Side-chain replacements in a minibinder against a Mn-dependent transcriptional regulator

The target was a Mn-dependent transcriptional regulator from Methanomicrobiales, or possibly one domain of it.

Target sequence: MTPVEGLELAPRKVGFLRFLSERGGSARTTEIAAHFGVDPSTITKIIGDLAETGYLHHTPYYGVSLTDEGKQYAQFLVKRHRILSLLLVRNGLSREDACREVSRFESFISRNAIDTMCRAMGHPQLGACGEITHDDGCLAENARHEHGKKRIVRS

Starting binder sequence: QSSSAEKFLFKELEELKKEYRYLKERLKKNGSEKLKKKFKKFREKIGAFGEILFLFIKEEERQRKQ

Binding was never measured, and all structures and outcomes described here came from computational prediction.

With F49W and E59K, the binder's affinity was predicted to fall sharply, and no reliable complex was obtained. In the starting design, Phe49 lay against target Ala113, while Glu59 contacted target Leu87 and formed a salt bridge with Arg90. Both replacements were on the binder's second helix. The larger tryptophan may have crowded the interface and the lysine may have repelled Arg90, but their effects were not separated.

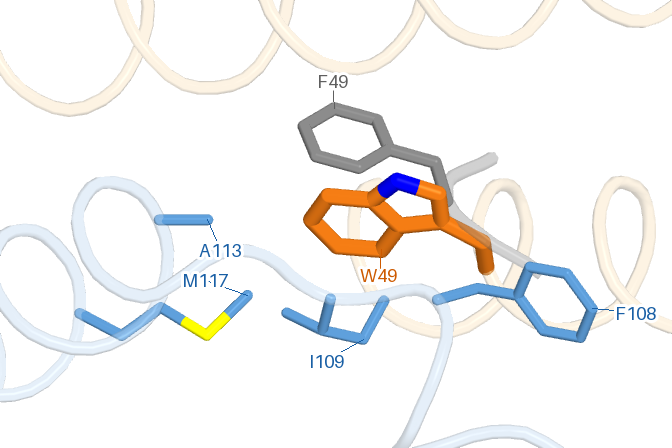
F49W near target Phe108, Ile109, Ala113 and Met117, with the old side chain gray, the new one orange and target residues blue. Here and below, any dashes link polar atoms that lie close in one sampled model; the discussion ignores those that don't recur across predictions.

The computed verdict on I52Y was greatly reduced binding. Ile52, on the second helix, had nestled against target Leu84, Phe105 and Met117, whereas the variant could not be docked with confidence. Tyrosine's ring and polar hydroxyl probably fitted this hydrophobic site poorly.

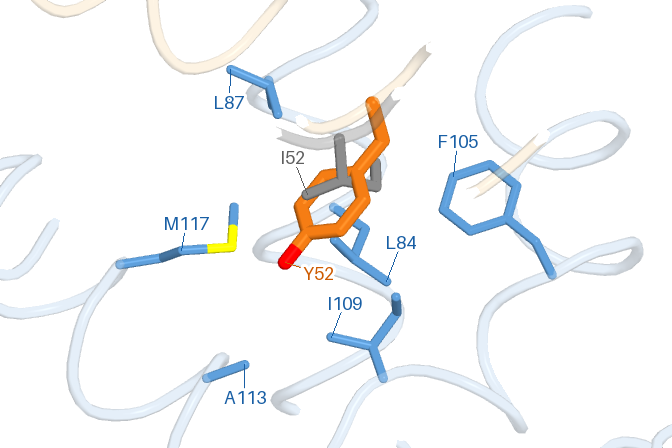
I52Y with target Leu84, Phe105 and Met117.

The F8L and L9E variant was predicted to lose much of its affinity, and its placement was uncertain. On the binder's first helix, Phe8 had covered target Asn112 and Thr116, and Leu9 had met Ala113. Putting a charge on that nonpolar contact was a plausible cause, although the smaller residue at position 8 could have contributed.

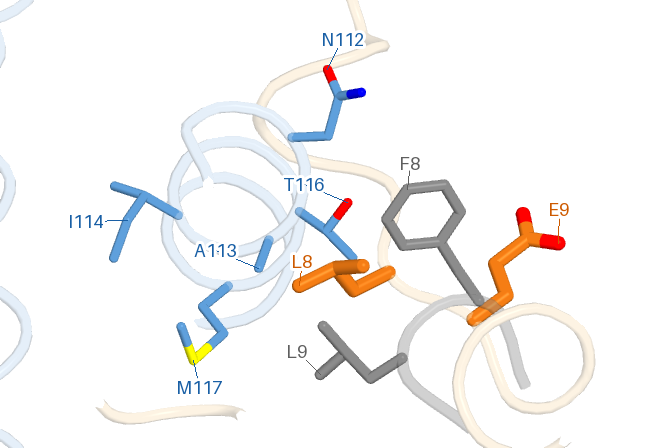
F8L and L9E, overlaid on the earlier pose, with target Asn112, Ala113 and Thr116.

Where F56E and E60L were made, modelled affinity dropped steeply and no dependable binding mode emerged. Phe56 had rested on target Met117 and Ala120, which Glu60 only grazed. The pair moved a hydrophobic group toward the periphery and left a carboxylate facing nonpolar surface, probably a poor exchange.

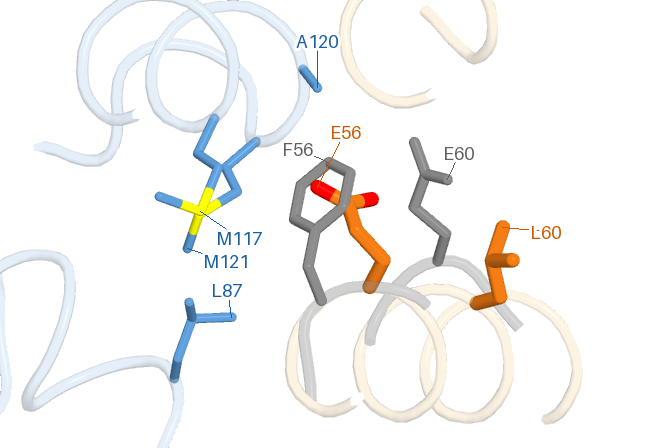
F56E and E60L, overlaid on the earlier pose, with target Met117 and Ala120.

Judged against the incumbent, still the starting design, the F8M and F56Y variant's predicted hold was far looser. The model no longer placed the binder reliably. Methionine removed the ring beside target Asn112 and Thr116, and tyrosine added a hydroxyl near Met117 and Ala120. Burying that hydroxyl may have been costly, but it was not tested alone.

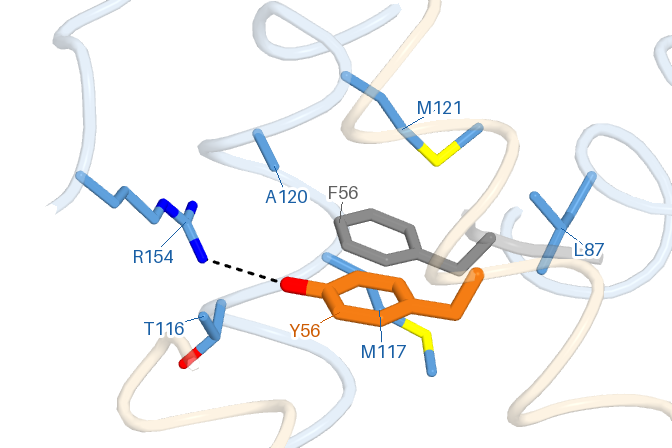
F56Y with target Met117, Ala120 and Met121.

With K45R, the binder's affinity was predicted to rise. Lys45, on the second helix, had lain against target Phe108, and arginine kept this contact while also reaching Leu7 in a target loop. Its longer side chain and flat guanidinium group presumably covered more surface at the same charge. This design became the incumbent.

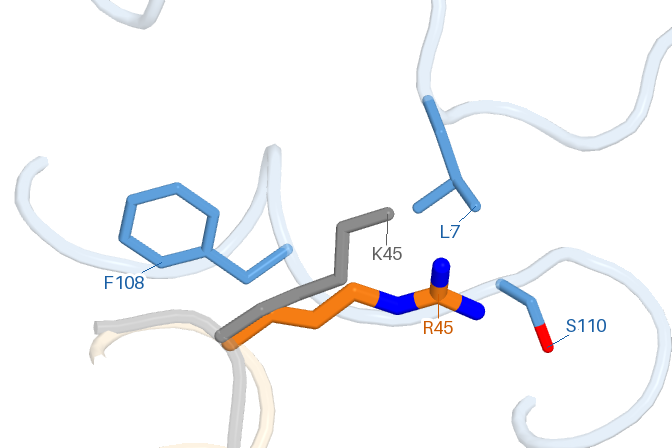
K45R with target Leu7 and Phe108.

The computed verdict on F8K and Q63M was improved binding. Lys8 kept the contact with target Thr116 but lost that with Asn112, and lay near the like-charged Arg119. Gln63 had only brushed target Arg90, whereas Met63 settled against Met121. Binder Glu12 also gained a hydrogen bond to target Asn112. The new contacts may have outweighed the repulsion, though neither replacement could be credited alone. Both were carried forward.

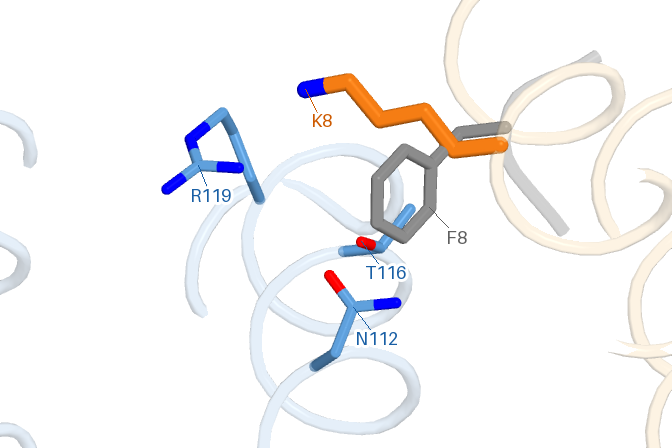
F8K with target Asn112, Thr116 and Arg119.

The L55Q variant was expected to lose considerable affinity, and gave no trustworthy complex. In the incumbent, Leu55 on the second helix contacted target Leu87, Leu88 and Asn91, with a backbone hydrogen bond to Asn91. Glutamine could in principle make the same backbone bond, so the likelier problem was a polar amide against the target's leucines.

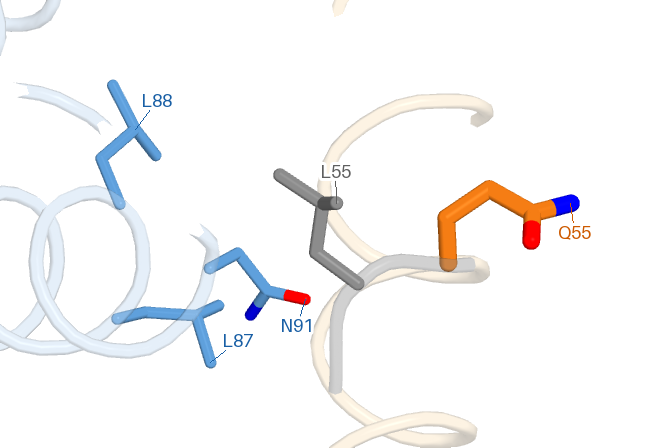
L55Q, overlaid on the earlier pose, with target Leu87, Leu88 and Asn91.

Where S4E and F49L were made, predicted affinity climbed. Position 4, on the first helix, made no persistent target contact as either residue. Leu49 only skimmed target Ile109 and Ala113, in place of the fuller contact of Phe49 with Ala113. Binder Lys41 gained a hydrogen bond to the backbone of target Leu7, while binder Ala48 lost contact with Phe108. The smaller side chain may have let the helix settle differently, but the contacts did not clearly explain the gain. This design became the incumbent.

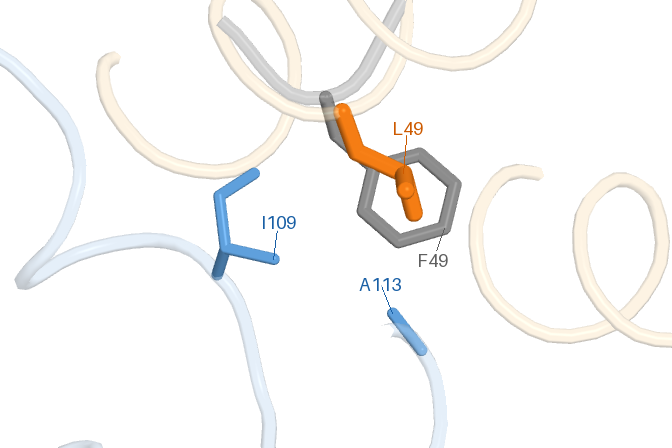
F49L with target Ile109 and Ala113.

Judged against the new incumbent, the L55N variant's modelled hold was much looser, and its position on the target was unresolved. Asparagine is close to leucine in size, so the result suggested, as with glutamine, that target Leu87 and Leu88 needed a nonpolar partner.

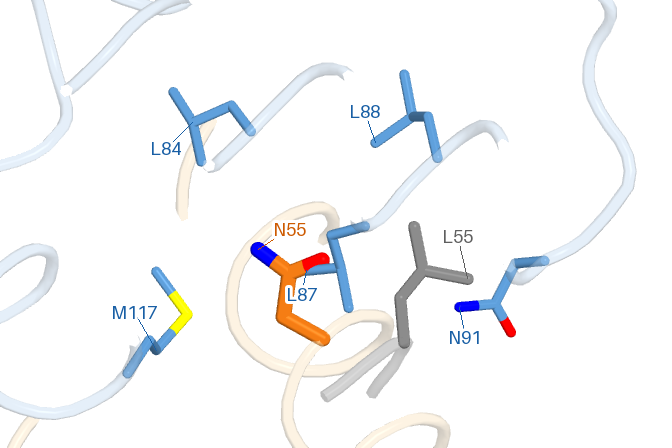
L55N, overlaid on the earlier pose, with target Leu87, Leu88 and Asn91.

With L9Q and E44D, affinity was predicted to fall substantially, and no convincing complex formed. Leu9 by then contacted target Ala113, Thr116 and Met117, while Glu44 on the second helix leaned on Phe108. A polar residue at position 9 again accompanied a large loss, although the shorter aspartate might also have fallen short of Phe108.

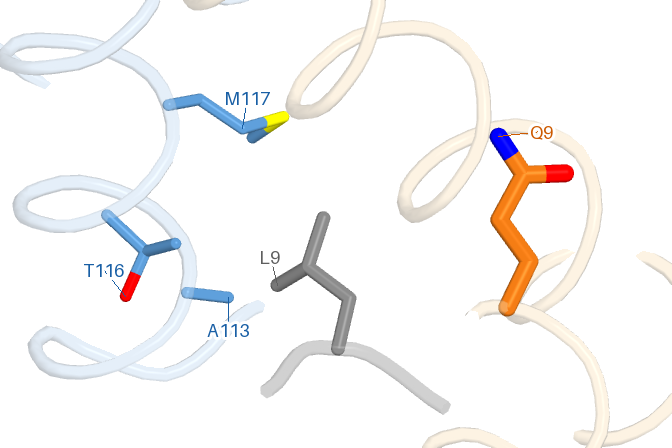
L9Q, overlaid on the earlier pose, with target Ala113, Thr116 and Met117.

The computed verdict on K8E was essentially unchanged binding. Glu8 kept the contact with target Thr116, added a hydrogen bond to Asn112 and removed the positive charge beside Arg119. These apparently favorable changes brought no clear gain, suggesting that charge mattered little here. Lys8 was retained.

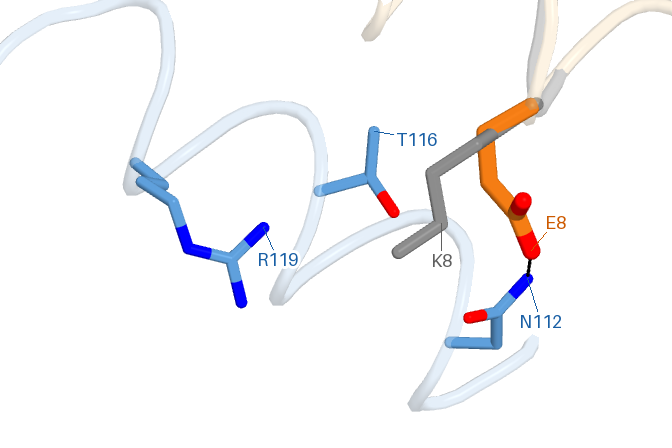
K8E with target Asn112, Thr116 and Arg119.

The E12A and I52V variant was predicted to lose affinity heavily and could not be positioned reliably. Glu12, on the first helix, had hydrogen-bonded to target Ser110 and Asn112, which an alanine side chain cannot do. Valine shortened Ile52, whose contacts now spanned target Leu84, Leu87, Phe105, Ile109 and Met117. Either the lost bonds or an underfilled pocket could have been responsible.

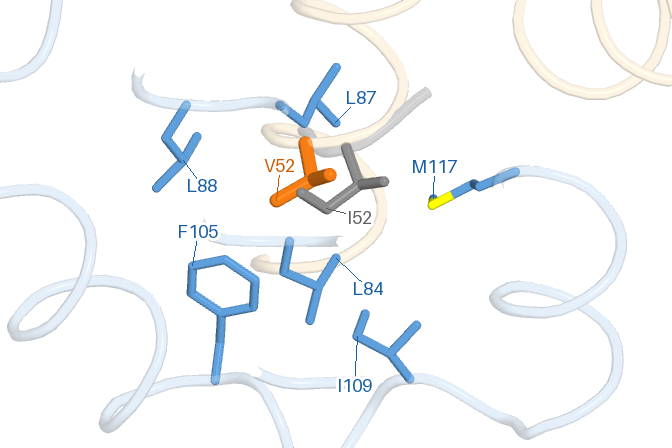
I52V with target Leu84, Leu87, Phe105, Ile109 and Met117.

Where K58A was made, modelled affinity was roughly preserved. Lysine and alanine at this second-helix position both had only a glancing contact with target Asn91, so the long charged side chain seemed to contribute little. The incumbent was kept.

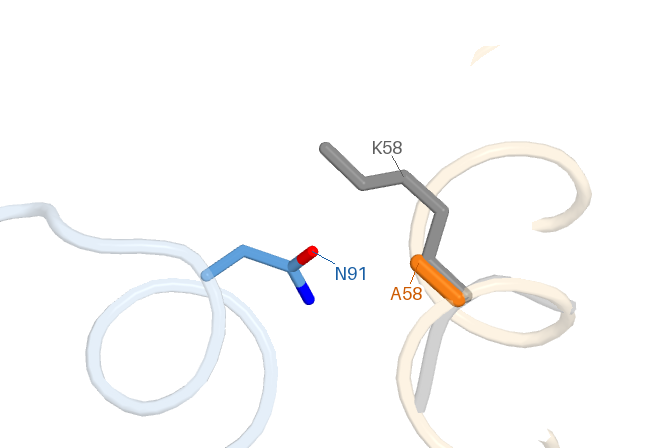
K58A with target Asn91.

Judged against the incumbent, the K41L variant's predicted hold was neither clearly firmer nor looser. Leucine gave up the hydrogen bond from Lys41 to the backbone of target Leu7 and lay against Phe108 instead. The nonpolar contact may have offset the polar one, and the replacement was not adopted.

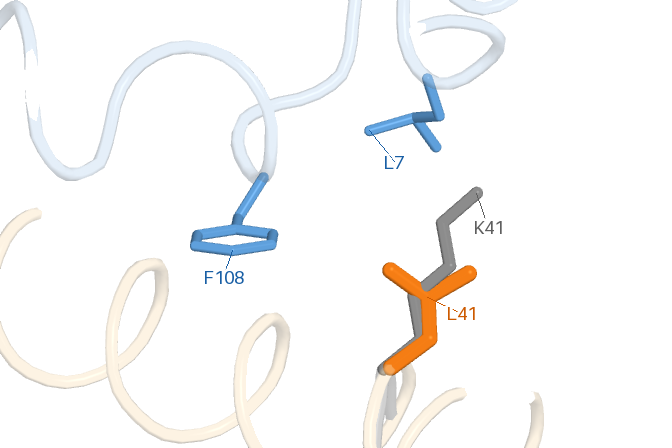
K41L with target Leu7 and Phe108.

With I52L and E59R, affinity was predicted to fall sharply. Leu52 still met target Leu84, Phe105 and Ile109 but no longer reached Leu87 or Met117. Arg59 remained against target Leu87, but the salt bridge with Arg90 gave way to neighboring positive charges. Altered branching and repulsion were both plausible causes, and the design did not distinguish them.

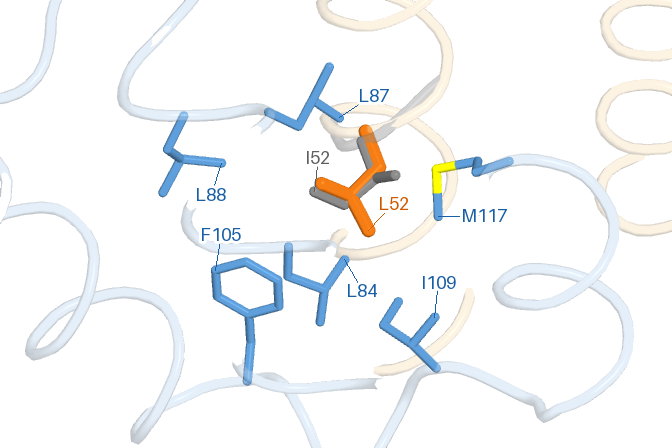
I52L with target Leu84, Leu87, Phe105, Ile109 and Met117.

The computed verdict on L55N and E61A was greatly reduced binding, without a credible docked structure. Binder Glu61 had made no lasting target contact. Because L55N alone had produced a similar loss, removing leucine from target Leu87 and Leu88 was probably sufficient to explain the result.

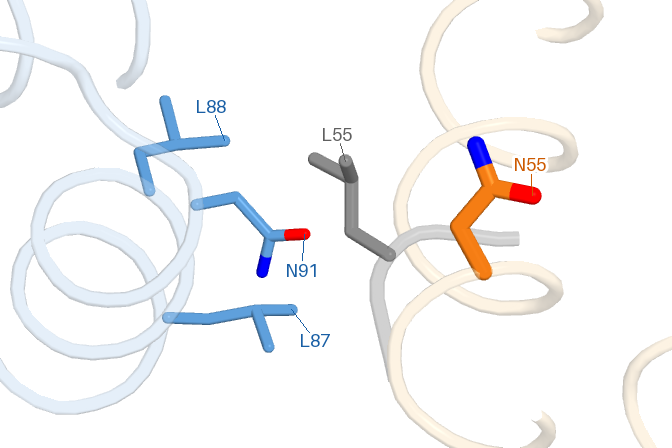
L55N with target Leu87, Leu88 and Asn91.

The best design overall carried S4E, F8K, K45R, F49L and Q63M. Its interface was modelled with confidence, and its predicted binding was far better than that of the starting design.

Best binder sequence: QSSEAEKKLFKELEELKKEYRYLKERLKKNGSEKLKKKFKKFRERIGALGEILFLFIKEEERMRKQ

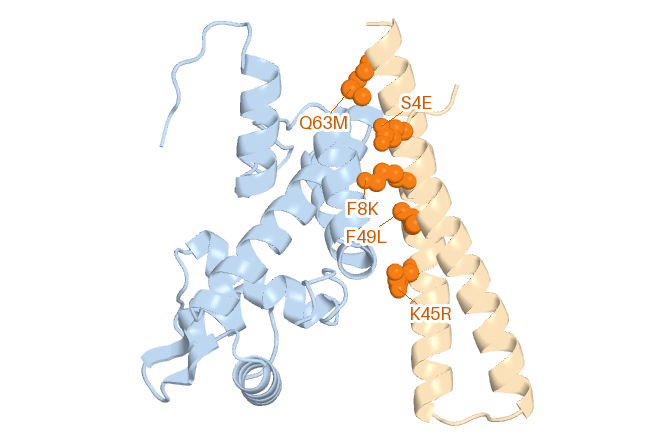
The complete final complex, with the target pale blue, the binder pale orange and side chains differing from the start as orange spheres.

Overall, the predictions favored a hydrophobic core of binder residues: Ile52 against target Leu84, Phe105 and Met117, Leu55 against Leu87 and Leu88, Phe56 against Met117 and Ala120, and Leu9 against Ala113 and Thr116. Around it, the preferred design used Arg45 to span target Leu7 and Phe108, Glu12 to hydrogen-bond with Ser110 and Asn112, and Glu59 to pair with Arg90. Binder Arg62 bonded to target Asn91 and the Arg90 backbone, but was never varied. Leu49 and Met63, the latter against target Met121, each appeared in a favorable pair, while binder positions 8, 41 and 58 tolerated quite different side chains.

The predictions most directly disfavored polar amides at binder position 55 and tyrosine at 52. On the weaker evidence of paired replacements, they also argued against reshaping Ile52, placing polar groups at 9 or 56, removing Glu12, enlarging residue 49, or presenting a positive charge at 59 to target Arg90.